The target is an Immunity protein 30 domain-containing protein from Bacteroidota.

Target sequence: MKNSLEIISSIKSFHPKDGNWLELDDLIDQLWTLDKPEVGINVLFNLFEKYNKSDGEGVFWSILHGLETLDYEEQLYQSLLYKPSFMGIIMLNRIENSGSELIADKSIADLKVHIKNNPEVDQELLAEL

Starting nanobody binder, numbered sequentially along the chain: QVQLQESGGGLVQPGGSLRLSCAASGFTFSKYDMYWVRQAPEKGLEWVSTIDPNGKSAYYKDSVKGRFTVSRDNAKNTLYLQMNSLKPEDAAQYYCAKYSYSFSSFLSGGGSRGQGTQVTVSS

In silico complex, binder last:
């Protein structure tokens, strides 16, 4: 039986061998069954940042849906300031598409300007804005 | 209760096209992300495509980008997958699915998929 520290450590050290993301899916499922799954929010955004041009062969969509059930917006905001990611930008756009002008009480428009000015953001990421 | 019914599969030659449909009922279709996933014999479940609730954004696994197009008609509660330039490696049972917290939930038969529709690509 894995505890939260073991699950978080396993996610942090995860690397897809030969493009195989399914082992991550098992870890994510275990994370969502914890009493306090919010303990994993930061490691999950770190995972998005680490593979910032990937959707995890679909596994990152399962992460996105679970995160959207939690109080995630402050961590998403900080993640996008630090290292914009494909999945992070999708989550920002989903907030905006719901009709909100704000993320964690801060302007989405201002955050998008910040992302566009980030020198690590290339054409692939800009296209998702 | 959630009900999903896939159709439109069949036998096609390499390079051919098929259009899959998924009729949805038992939930507010327009509020949910919808997925296409596929499973070949003796292989695991493979994500193919995702489309957001309003149909504005669609995402694809790399091997089908440019060949497959997902769409939805929220007035008809129907999800579609247009598959062009089909290859032998695309042969699989195709399922539509309402969003999931993990593929493990889908594989355990968690009730958010239909019976599937078979796509066969023969040379």
């Amino acid at each position: 039986m894995k505890n939260s520290l073991e699950i978080i450590s396993s996610i942090k050290s995860f690397h897809p061998k030969d493009g195989n993301w399914l082992e991550l899916d098992d870890l994510i499922d275990q994370l969502w069954t914890l009493d306090k799954p919010e303990v994993g929010i930061n490691v999950l955004f770190n995972l998005f940042e680490k593979y910032n041009k990937s959707d995890g062969e679909g596994v990152f969509w399962s992460i996105l849906h679970g995160l959207e059930t939690l109080d995630y917006e402050e961590q998403l905001y900080q993640s996008l300031l630090y290292k914009p990611s494909f999945m992070g930008i999708i989550m920002l756009n989903r907030i905006e598409n719901s009709g909100s002008e704000l993320i964690a009480d801060k302007s989405i428009a201002d955050l998008k300007v910040h992302i566009k000015n980030n020198p690590e953001v290339d054409q692939e990421l800009l296209a998702e804005l | 209760q959630v009900q999903l019914q896939e159709s439109g599969g069949g036998l096609v030659q390499p390079g051919g096209s098929l259009r899959l449909s998924c009729a949805a009922s038992g939930f507010t279709f327009s509020k949910y992300d919808m997925y296409w996933v596929r499973q070949a014999p003796e292989k695991g479940l493979e994500w193919v495509s995702t489309i957001d609730p309003n149909g504005k954004s669609a995402y694809y696994k790399d091997s089908v980008k440019g060949r497959f197009t997902v769409s939805r008609d929220n007035a008809k509660n129907t999800l579609y997958l247009q598959m062009n330039s089909l290859k032998p490696e695309d042969a699989a049972q195709y399922y539509c699915a309402k969003y999931s917290y993990s593929f493990s939930s889908f594989l355990s038969g968690g009730g958010s998929r239909g019976q599937g529709t078979q796509v066969t690509v023969s040379s």

All structures and binding effects described here are computed, not measured.

What happens with A to S at binder position 58, Y to I at 101 and G to L at 110? Predicted affinity is much lower, and no reliable pose emerges. Of the original residues, only Y101 in CDR3 has steady contacts, lying against target W32, H65, G66 and T69, so its loss is the likeliest cause. Like any variant that falls short, this one is dropped.

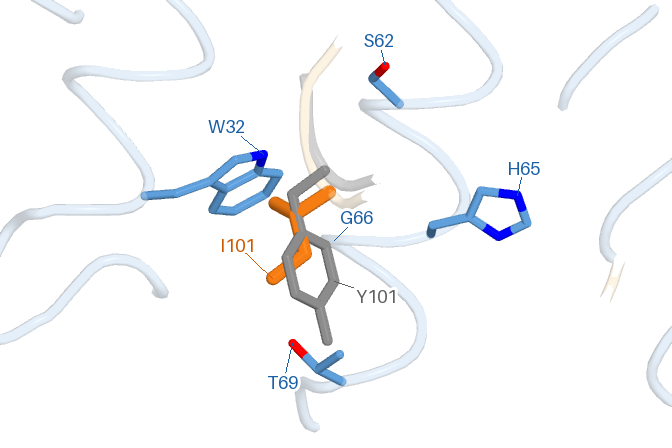
Y to I at position 101 near target W32 and H65, with the old side chain gray, the new one orange and target residues blue. Dashes in these pictures mark polar contacts in a single prediction; the discussion ignores those that don't recur across predictions.

How about S to N at position 57, S to G at 104 and G to L at 110? Again predicted affinity is far lower, and the binder's placement is uncertain. Its S104 hydrogen-bonds to target D25 and D26, and glycine lacks the hydroxyl, which may matter in this loop arrangement.

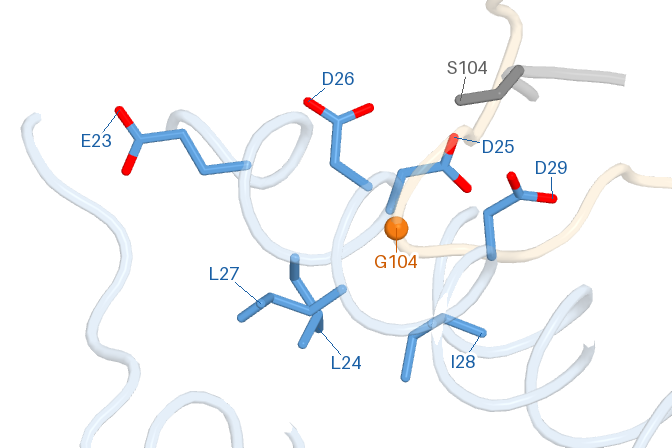
S to G at position 104, overlaid on the earlier pose beside target D25, D26 and D29.

What if N to S at position 54 accompanies S to G at 104? The variant has much lower predicted affinity and no dependable pose. Binder N54 has no steady contact to lose, so suspicion again falls on position 104.

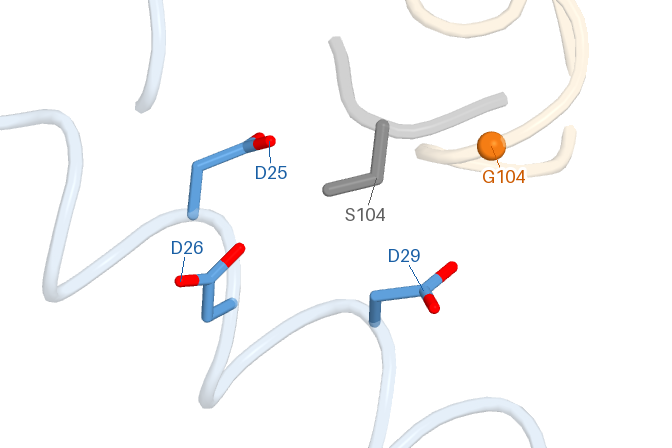
Target D25, D26 and D29 with S to G at position 104, overlaid on the earlier pose.

And N to S at position 54 with S to N at 57? Predicted affinity is much higher, making this the best design so far, and both replacements carry forward. These CDR2 positions gain only a glancing contact, from binder N57 to target N97, too little to explain the improvement.

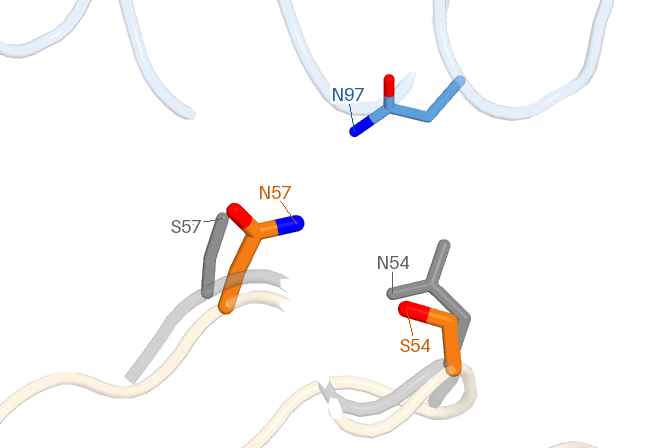
S to N at position 57 and N to S at 54, with target N97.

What follows from Y to R at position 99, Y to F at 101 and F to T at 103? Predicted affinity is far lower than for the best design so far, with no reliable pose. In the binder's CDR3, Y99 and Y101 rest against target H65, and F103 against target D25 and G58. Removing two of these rings plausibly costs packing.

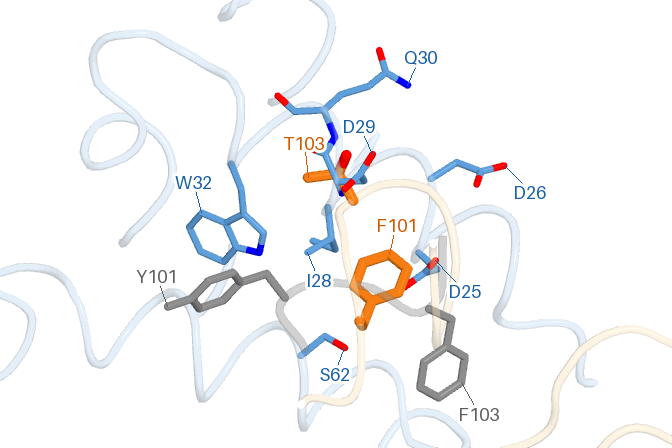
Y to F at position 101 and F to T at 103, overlaid on the earlier pose near target D25 and W32.

How do N to T at position 57, Y to G at 101 and S to R at 104 fare? They give much lower predicted affinity and an uncertain pose. Arginine might suit the acidic target residues around binder S104, but glycine strips away the ring of binder Y101, perhaps outweighing any attraction.

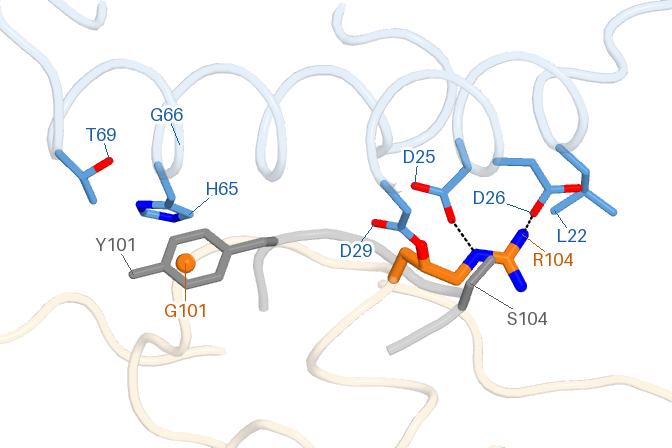
S to R at position 104 and Y to G at 101, with target D25, D29 and H65.

What about D to W at position 33, T to W at 50 and Y to H at 99? Predicted affinity is far lower, and no convincing complex forms. Binder D33 in CDR1 makes a salt bridge with target R94, which tryptophan cannot do. Binder T50 already meets target W61, so a bulky ring there may also crowd the interface.

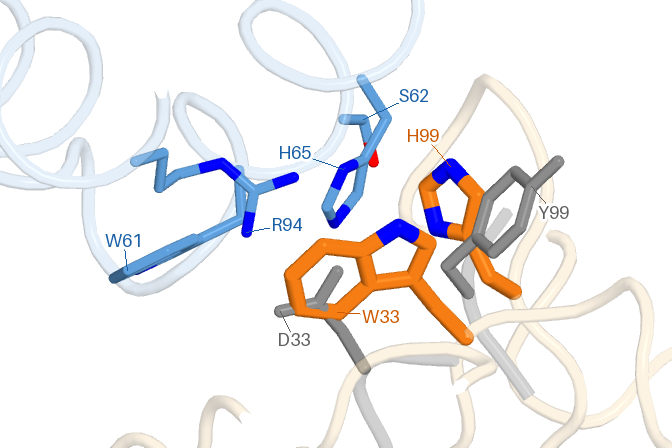
D to W at position 33 and Y to H at 99, near target W61, H65 and R94.

What comes of T to S at position 50, D to Y at 52 and S to G at 102? Predicted affinity is lower. Binder S50 keeps the contact with target W61, and Y52 newly reaches target W61 and R94. However, position 102 loses its hydrogen bond to target D29, and the pose shifts, with binder Y101 and F103 losing backbone hydrogen bonds. These losses seem to outweigh the added packing.

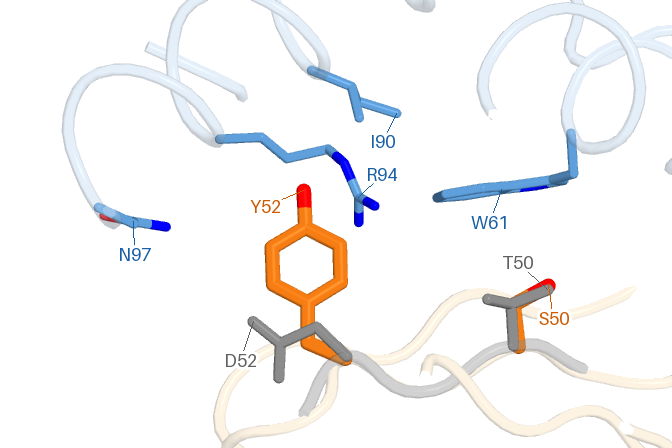
D to Y at position 52 and T to S at 50, beside target W61 and R94.

Where do Y to I at position 35, Y to V at 59 and Y to L at 101 lead? To much lower predicted affinity, without a trustworthy pose. Binder Y35 hydrogen-bonds to target H65, while binder Y59 covers target W61, F86 and I90. Smaller aliphatic side chains cannot make that bond and probably cover less of this surface.

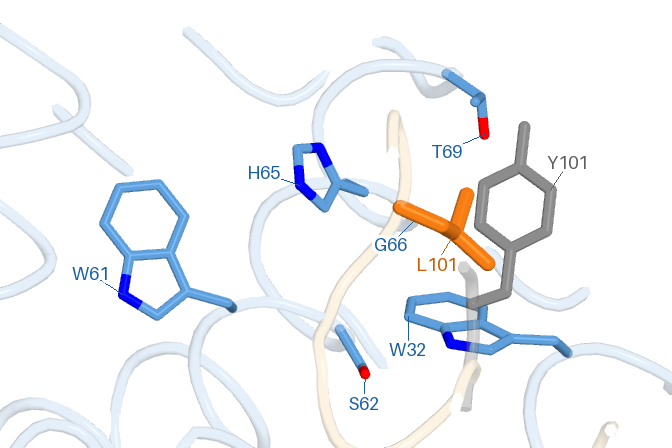
Y to L at position 101, overlaid on the earlier pose near target W32, H65 and T69.

What happens with Y to A at position 32, S to G at 104 and G to L at 110? Predicted affinity is higher, and all three replacements join the best design so far. Positions 32 and 110 have no steady contacts before or after, while 104 trades its hydrogen bonds for light contact with target D29, W32 and S62. The pose shifts: binder Y101 loses its bond to target W32 and its packing against H65, but binder F103 settles against target W32 and P37.

Glycine's flexibility may let CDR3 rearrange. Yet G104 appears in two earlier unsuccessful variants, once with L110, so any benefit seems to depend on the surrounding sequence.

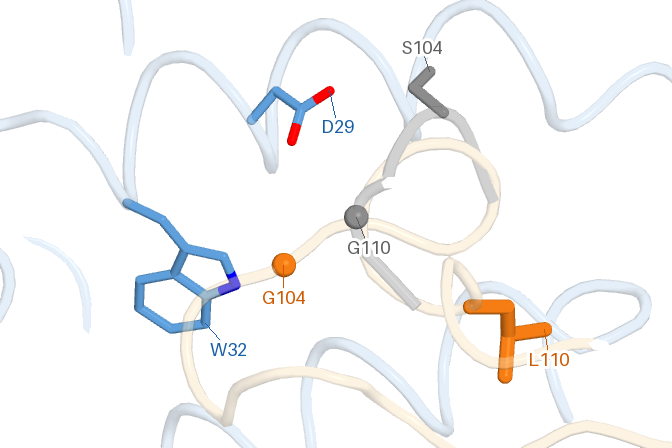
S to G at position 104 and G to L at 110 with target D29 and W32, the old binder overlaid on the new pose.

How about Y to I at position 59, S to L at 102 and S to H at 108? This variant's predicted affinity is far lower. Binder I59 still meets target W61 and F86 but misses I90. Position 102 loses a backbone hydrogen bond with target G66, and 108 its hydrogen bond to target D29, suggesting that the larger side chains fit the loop poorly.

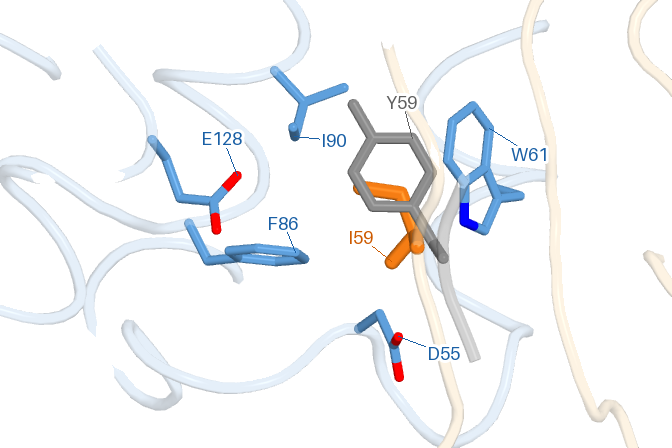
Y to I at position 59, with target W61, F86 and I90.

What if S to K at position 105 is paired with F to Y at 106? Predicted affinity is much lower. Lysine gains a salt bridge with target D26 but gives up serine's hydrogen bonds to target D25 and D29. Tyrosine loses phenylalanine's contacts with target D25 and V59. Complementary charge apparently cannot make up for a disturbed fit.

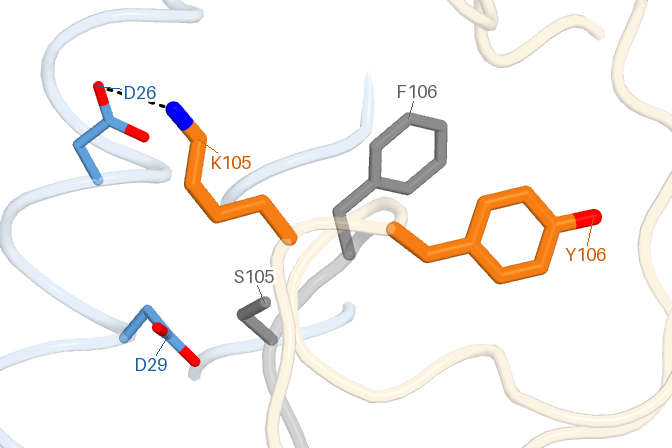
S to K at position 105 and F to Y at 106 with target D26 and D29, the old binder overlaid on the new pose.

And D to N at position 33 with N to D at 57? The result is far lower predicted affinity and no reliable pose. Asparagine resembles binder D33 in shape but lacks the charge that pairs with target R94. That points to the salt bridge, although the new acid at 57 could contribute.

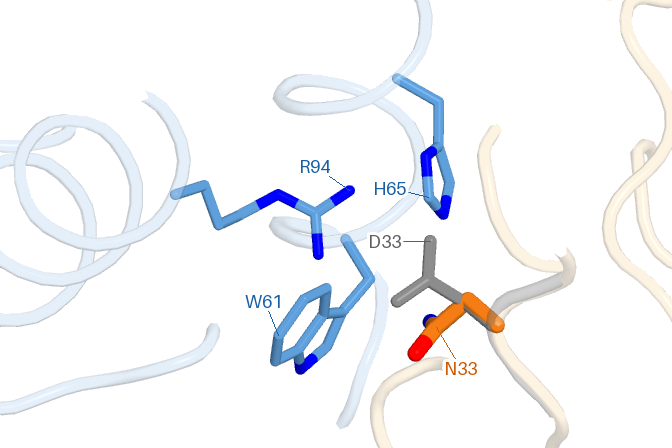
D to N at position 33, overlaid on the earlier pose near target H65 and R94.

How do Y to L at position 59 and G to V at 104 fare? Predicted affinity is much lower. Leucine keeps target W61 and F86 and exchanges I90 for M87, while valine grazes the same residues as glycine. Binder S105 and S108 lose hydrogen bonds to target D25 and D29 respectively, possibly because branched valine constrains the loop.

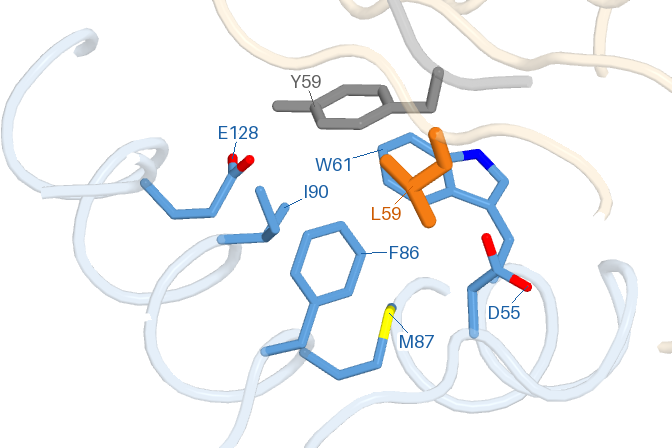
Y to L at position 59, beside target W61, F86, M87 and I90.

What follows from S to Y at position 102 and L to P at 107? Predicted affinity ends up far lower. Neither new residue holds a steady contact, and in the shifted pose binder F103 leaves target W32, P37 and G66. Binder L107 normally lies against target L22 and bonds through its backbone to target D25, a role probably closed to proline, which has no amide hydrogen.

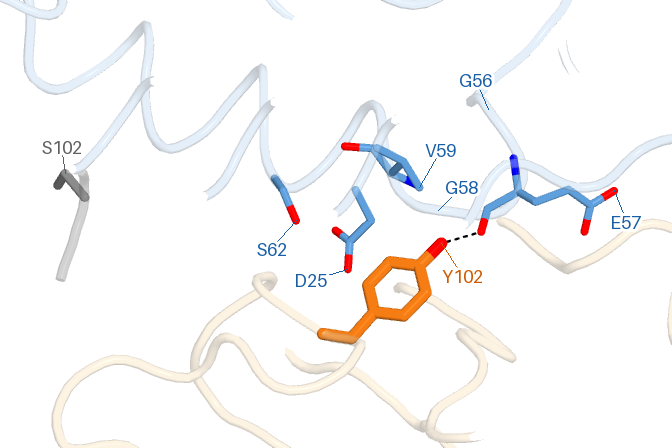
S to Y at position 102 with target G58, V59 and S62, the old binder overlaid on the new pose.

What about D to Y at position 33, Y to F at 59 and S to I at 105? Predicted affinity is much lower, and the pose is uncertain. The replacements remove both the charge facing target R94 and the hydroxyl facing target D25 and D29; either loss could be responsible.

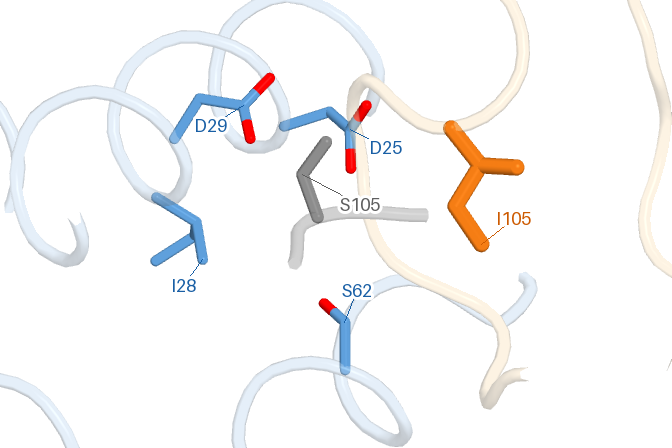
S to I at position 105, overlaid on the earlier pose near target D25 and D29.

What comes of G to R at position 104, F to I at 106 and L to R at 107? Predicted affinity is lower. The arginines form salt bridges across target D25, D26 and D29, but positions 106 and 107 no longer pack against target V59 and L22. The pose also shifts, displacing binder F103, so the lost packing appears to outweigh the new charge pairs.

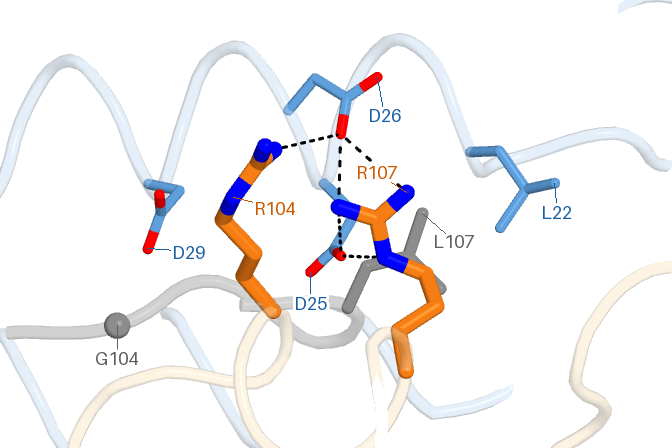
G to R at position 104 and L to R at 107 with target D25, D26 and D29, the old binder overlaid on the new pose.

The best design overall carries Y to A at position 32, N to S at 54, S to N at 57, S to G at 104 and G to L at 110. Its predicted affinity is much higher than the starting design's, and its interface is modelled with moderate confidence.

Final sequence: QVQLQESGGGLVQPGGSLRLSCAASGFTFSKADMYWVRQAPEKGLEWVSTIDPSGKNAYYKDSVKGRFTVSRDNAKNTLYLQMNSLKPEDAAQYYCAKYSYSFGSFLSGLGSRGQGTQVTVSS

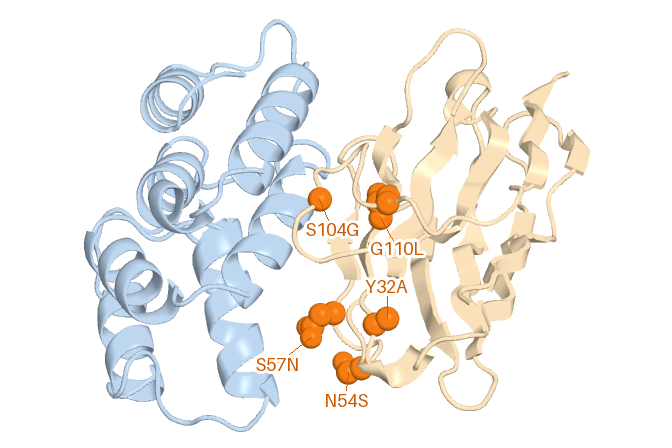
The final complex, with the target pale blue, the binder pale orange and side chains that differ from the start as orange spheres.

Because replacements always come in groups here, individual preferences are inferences. The predictions favor an acid at binder position 33 opposite target R94, and aromatic residues at 35, 47 and 59 around target W61, with binder Y35 and Y99 also meeting target H65. In CDR3 they favor hydrophobic F103, F106 and L107 against target W32, V59 and L22 respectively. Small residues complete that loop: glycine at 104, serine at 102 beside target G66, and serines at 105 and 108 bonding to the target's acidic helix. They also favor binder S54 and N57 together, for reasons the contacts leave open. They disfavor neutralizing position 33, replacing the interface rings with smaller side chains, and adding bulk, proline or positive charge to CDR3 at the expense of its packing and hydrogen bonds.